Client: The target is a DUF4890 domain-containing protein from Flavobacterium, possibly just one domain of it, and its modeled binding site is mostly helical.

The target sequence is: MKNLFATLFAFCISFTAVQAQEKTADKAPQEKTMSKEEKEAAKAKKEADLQEAFKVAGLTAEEQQLVRKSAAARSAFSRKLKEDTSLSDEERKAKDREFVISENDNLKEKLGDEKFKAFKGAQKAQKAQKEAAQPK

The starting binder, a nanobody, is: EVQLVESGGGVVQPGGSLRLSCAASGFTFSDSNMSWVRQAPGKGPEWVSSIITGANYTMYADSVKGRFTISRDNSKNTLYLQMNSLRPEDTALYYCAKDDDDTWGEERSSQGTLVTVSS

Computed backbone of the complex, before any changes:
Amino acid sequence: MKNLFATLFAFCISFTAVQAQEKTADKAPQEKTMSKEEKEAAKAKKEADLQEAFKVAGLTAEEQQLVRKSAAARSAFSRKLKEDTSLSDEERKAKDREFVISENDNLKEKLGDEKFKAFKGAQKAQKAQKEAAQPK
Amino acid sequence: EVQLVESGGGVVQPGGSLRLSCAASGFTFSDSNMSWVRQAPGKGPEWVSSIITGANYTMYADSVKGRFTISRDNSKNTLYLQMNSLRPEDTALYYCAKDDDDTWGEERSSQGTLVTVSS
């Protein structure tokens, strides 16, 4: 995880000259824009964080596959909810929450309590580090 | 009720060392993931280190890696943070957190212990 943040910071350091031009673009609060290189770095970091969390929790290859299937199912369900224009924002949030709870319960059952706690703990620490490095 | 009581903070010169302790009660300490978090004056909380149960695995923020060591003594229900080669930027309120549920750092249940590194 920390080496991946260092990799992202290296990309940010490589963007130091770009930051000089970014200064004129970033004076107002704006949505993030990402170059192709930044998108590839973010994808690599996400994958490395996942591999570290697998290692921390001691997941077998089969257990890692269960986690990946759950992540894919969550992404697919979230996309389905966004495409359903008949849902209010409140309904969409409720359905998303229910699905996430159900998927977490399923993973806990299949991994066992100890492995599930370790995996979620590692991911939580990764999230906390990422948030602590960002302006609030 | 979960209770976390930090101690060991104080004033130290740059390059010095401190050892923080976190006495835990009200839960099964040995089964819990534990973290140290710090908050510098006027700043938001910053994750410092975690110790992950089951694997006895430790994780550190890049800013403290190689200088800080997290450890635990399950027989004393106590979490530790050994801080070496302290720098002025390590000045902060340090607190421990139990983080083996789905919530994280949303509410601090402890007062923390203040570390001041100044020449």

Consultant: The structures here are computed, so every effect on binding is a prediction rather than a measurement. Numbering runs sequentially along each chain, not by an antibody scheme. Each candidate is made from, and compared with, the parent sequence, meaning the best design so far.

Client: True or false: with A to W at position 55 and W to D at position 104, the nanobody is predicted to bind less well.

Consultant: True, predicted binding falls. In the parent sequence, binder A55 grazes target V56, and binder W104 rests against target K124 and A128. The candidate has no reliable pose, so neither replacement can be singled out.

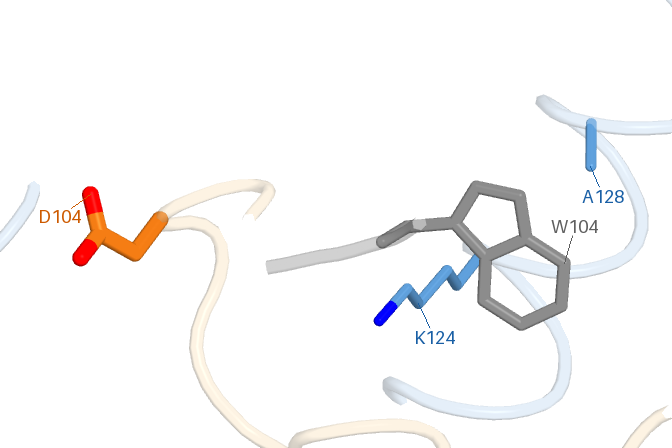
W to D at position 104, overlaid on the parent pose, with the old side chain gray, the new one orange, and target K124 and A128 blue. Each close-up shows one of several predicted models, with close polar atoms joined by dashes; the description keeps to bonds found in a majority of the models.

Client: Is D to W at position 31 expected to gain affinity?

Consultant: No, it reduces predicted affinity. Binder D31 only brushes target K117, and the tryptophan version cannot be placed with confidence. A small acid may suit that lysine's surroundings better than a bulky ring.

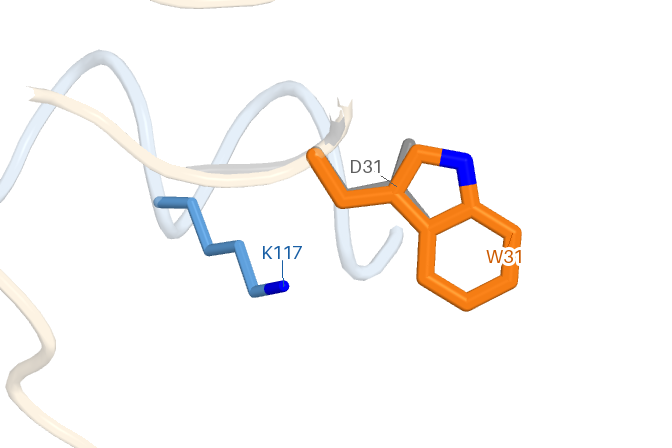
D to W at position 31, overlaid on the parent pose beside target K117.

Client: Which way does binding move with Y to E at position 57 and D to S at position 102?

Consultant: Sharply downward in the prediction, with no dependable pose. Binder Y57 hydrogen-bonds to target E52 and packs against V56, whereas binder D102 has no stable contact. Glutamate could lose that packing and repel E52, though the replacements are not separated.

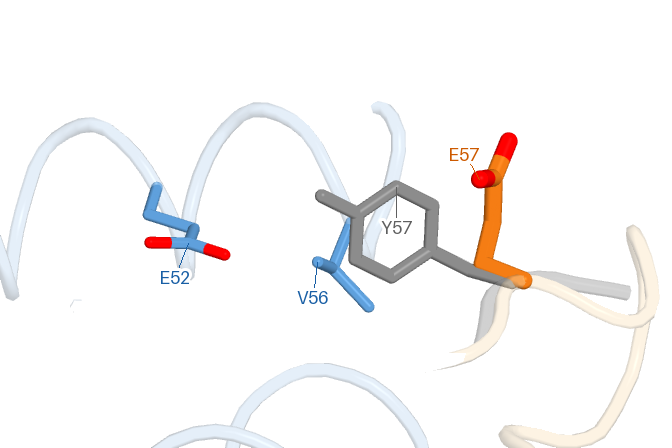
Y to E at position 57, overlaid on the parent pose near target E52 and V56.

Client: What does A to S at position 55 do to affinity?

Consultant: It raises predicted affinity, and this candidate becomes the parent sequence. Where alanine skims target V56, serine's hydroxyl hydrogen-bonds to that residue's backbone, a plausible source of the gain. The pose also shifts, bringing binder D100 against target K117.

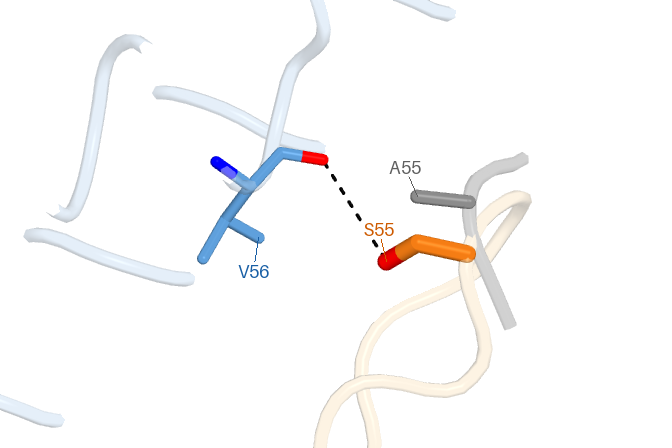
A to S at position 55, with target V56.

Client: Does a candidate with N to G at position 33 and S to G at position 50 outperform the parent sequence?

Consultant: No, it is predicted to underperform badly, and its pose is uncertain. Binder N33 hydrogen-bonds to the backbone of target K117, while binder S50 hardly reaches target A125. Glycines remove both side chains and may also loosen the nanobody's binding face.

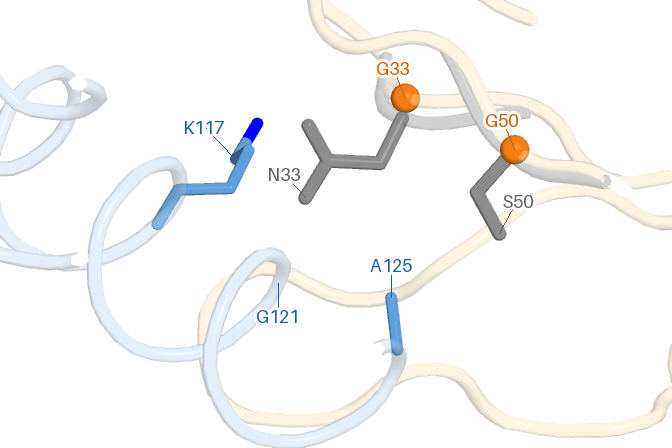
N to G at position 33 and S to G at position 50, overlaid on the parent pose with target K117, G121 and A125.

Client: Do I to L at position 52 and D to E at position 101 raise, lower or preserve binding?

Consultant: They lower predicted binding greatly. Binder I52 nestles against target V56, A118, G121 and A122, while binder D101 just grazes target K124. No convincing pose emerges. Leucine branches differently and may fit that patch poorly, but either replacement could contribute.

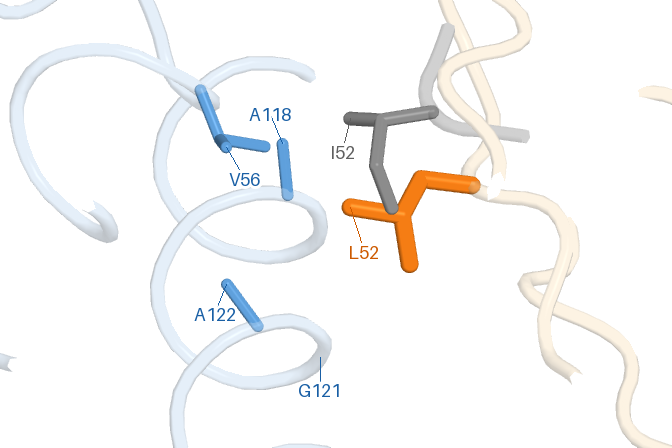
I to L at position 52, with target V56, A118, G121 and A122.

Client: True or false: T to I at position 53 with W to D at position 104 weakens predicted binding.

Consultant: False, predicted binding is far better, and both replacements carry forward. Binder T53 lightly touches target K117 and A118, whereas isoleucine packs against both and E114, suggesting that extra nonpolar surface helps. Binder W104 only brushes target K124 in this parent sequence, so little may be lost when aspartate makes no lasting contact. The pose shifts, and binder D99 and D100 lose their packing. Neither replacement earns sole credit.

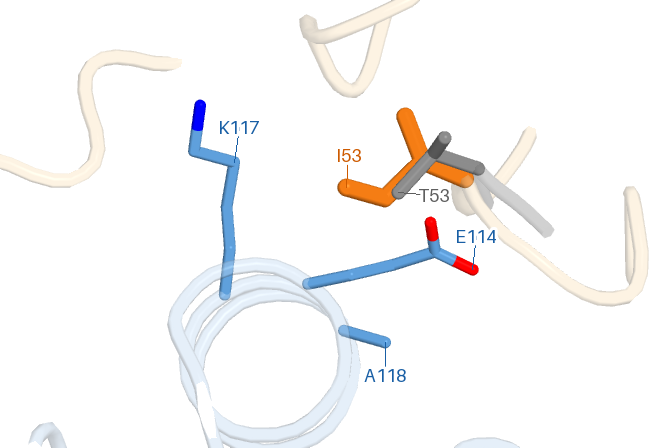
T to I at position 53, with target E114, K117 and A118.

Client: Is I to L at position 52 with G to N at position 105 a gain in affinity?

Consultant: No, computed affinity drops. Leucine keeps target G121 and A122 but loses V56 and A118, and in the shifted pose binder S55 loses its hydrogen bond. Binder position 105 has no steady contact either way. This again hints that isoleucine's shape matters.

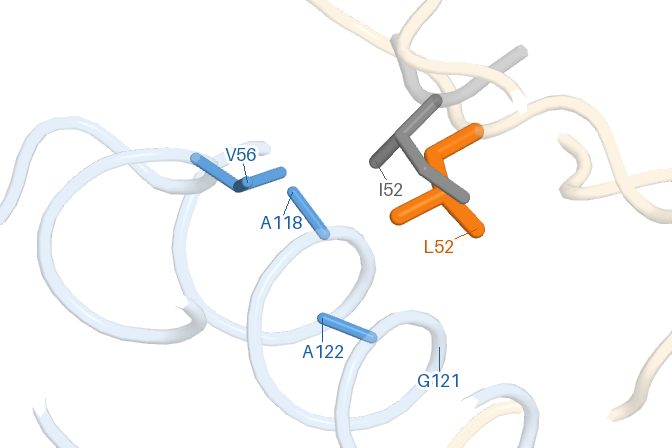
I to L at position 52, beside target V56, A118, G121 and A122.

Client: In which direction do N to Q at position 33 and S to Y at position 55 take binding?

Consultant: Steeply downward, as modeled. The longer glutamine bonds to the target backbone at G121 instead of K117, and tyrosine gives up serine's bond to target V56 without finding another partner. The pose shifts, adding some packing but costing binder D31 and Y60 their backbone hydrogen bonds. Short polar side chains seem better matched here.

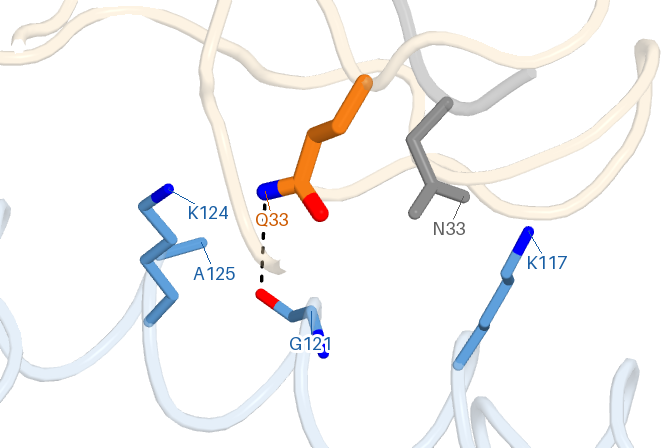
N to Q at position 33, with target K117, G121, K124 and A125.

Client: What do D to Y at position 102 and E to F at position 106 do to affinity?

Consultant: They raise predicted affinity and join the parent sequence. Neither acid has a stable target contact. In the new pose, binder Y102 lies against target I101, N104, D105 and F116, hydrogen-bonding to the side chain and backbone of D105. Binder F106 covers target K124 and A128. Both rings apparently reach unused surface, though their separate shares are unknown.

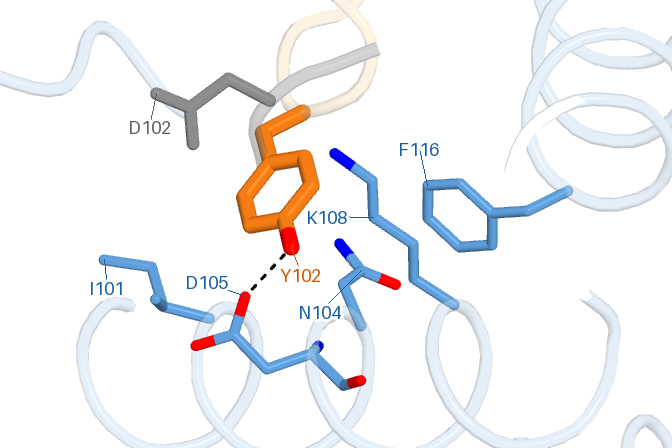
D to Y at position 102, with the old binder overlaid on the new pose near target I101, N104, D105, K108 and F116.

Client: Is it correct that D to E at position 101, alone, outperforms the parent sequence?

Consultant: No, predicted binding is on par, so aspartate stays. Binder D101 now forms a salt bridge with target K108 and leans on F116 and K117. Glutamate loses the bridge but extends that packing to target K120, which may compensate.

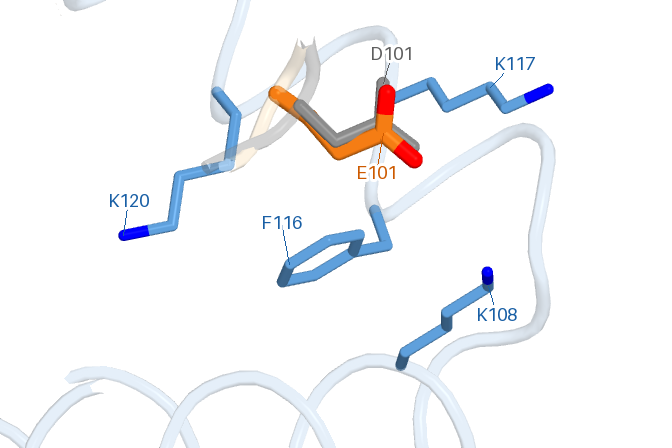
D to E at position 101, with target K108, F116, K117 and K120.

Client: Do I to W at position 52 and G to D at position 105 raise, lower or preserve binding?

Consultant: They lower expected binding severely, leaving no trustworthy pose. Tryptophan may be too large for isoleucine's place against target V56, A118, G121 and A122. Aspartate might also disturb the backbone hydrogen bond that binder G105 now makes to target K124.

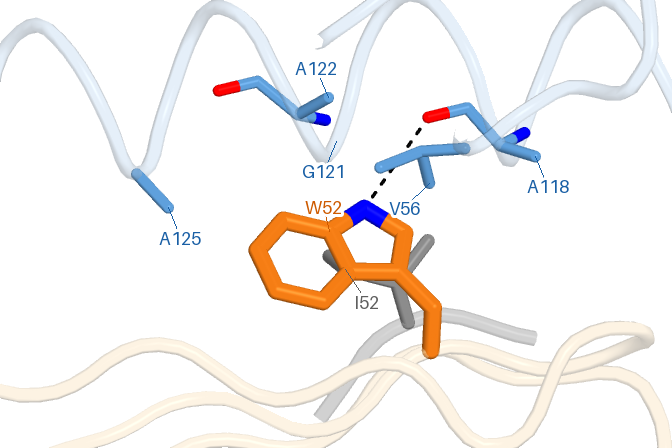
I to W at position 52, with target V56, A118, G121, A122 and A125.

Client: True or false: with G to W at position 105, predicted binding falls short of the parent sequence.

Consultant: True, it is predicted to bind less well. Tryptophan trades glycine's backbone bond to target K124 for packing against K124, A125 and A128. Meanwhile, binder D101 loses target K117, and binder Y102 loses target N104 and a hydrogen bond to target D105. The added bulk seems to unsettle its own loop.

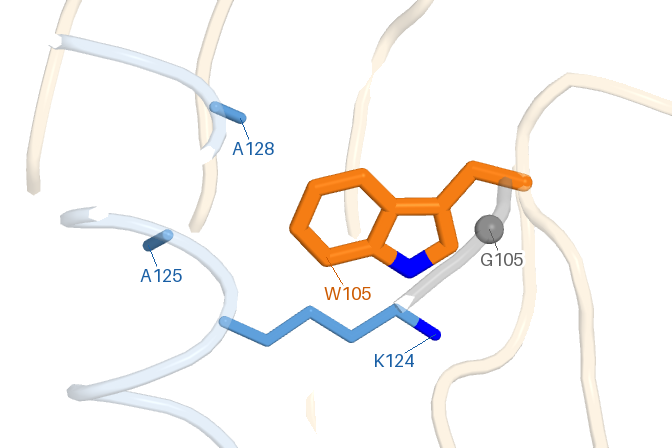
G to W at position 105, with the old binder overlaid on the new pose near target K124, A125 and A128.

Client: Does D to Q at position 101 with F to L at position 106 gain affinity?

Consultant: No, modeled affinity declines. Glutamine turns the salt bridge to target K108 into a hydrogen bond and loses the packing against F116 and K117. Leucine fails to hold phenylalanine's contacts with target K124 and A128, and the pose shifts. Either loss could matter.

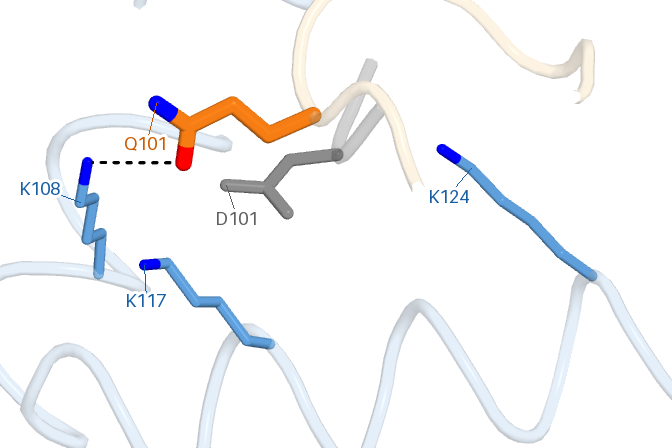
D to Q at position 101, with the old binder overlaid on the new pose near target K108, K117 and K124.

Client: Which way does binding go with G to E at position 105 and F to Y at position 106?

Consultant: Neither way appreciably, by prediction, so the parent sequence stays. Glutamate keeps the backbone bond to target K124, suggesting that glycine is not essential. Tyrosine still rests on target K124, though it leaves A128.

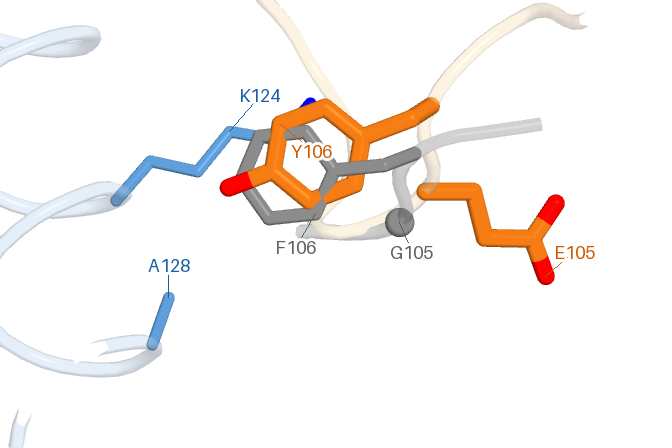
G to E at position 105 and F to Y at position 106, with target K124 and A128.

Client: Which design ranks highest overall?

Consultant: The one carrying I53, S55, Y102, D104 and F106. It has a confidently modeled interface and is predicted to bind far better than the start.

Its sequence is: EVQLVESGGGVVQPGGSLRLSCAASGFTFSDSNMSWVRQAPGKGPEWVSSIIIGSNYTMYADSVKGRFTISRDNSKNTLYLQMNSLRPEDTALYYCAKDDDYTDGFERSSQGTLVTVSS

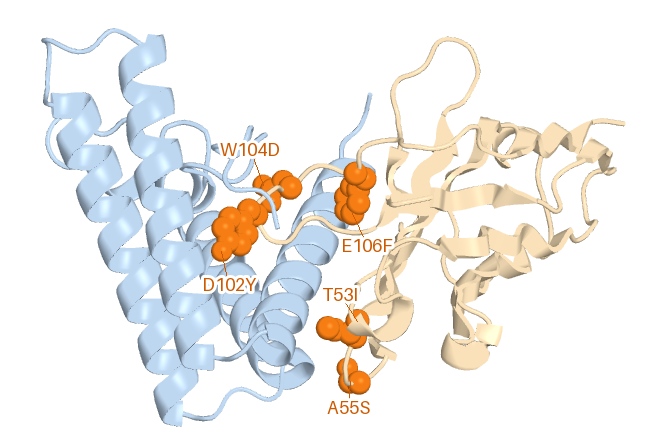
The whole final complex, with the target pale blue, the binder pale orange and side chains that differ from the start as orange spheres.

Client: What does this target want from a binder?

Consultant: The predictions favor close nonpolar packing along its helices. Binder I52 fits against target V56, A118, G121 and A122, and binder I53 against target E114, K117 and A118. Binder W47 and M59 cover the area around target A125 and Q129. Aromatic rings suit binder positions 57, 102 and 106, with the tyrosines at 57 and 102 also hydrogen-bonding to target acids.

They also favor short polar side chains at binder positions 33 and 55, although serine's hydrogen bond is not among the final contacts. Acids complement the lysines: in the final model, binder D101 pairs with target K108, and binder D104 with target K127. Glutamate is tolerated at binder position 101, as is binder E105 together with Y106.

The predictions disfavor tryptophan at binder positions 31 and 105. With less certainty, since those replacements come in pairs, they also argue against leucine or tryptophan at 52, large rings at 55, glycine or glutamine at 33, an acid at 57, and giving up the charge at 101 along with the ring at 106.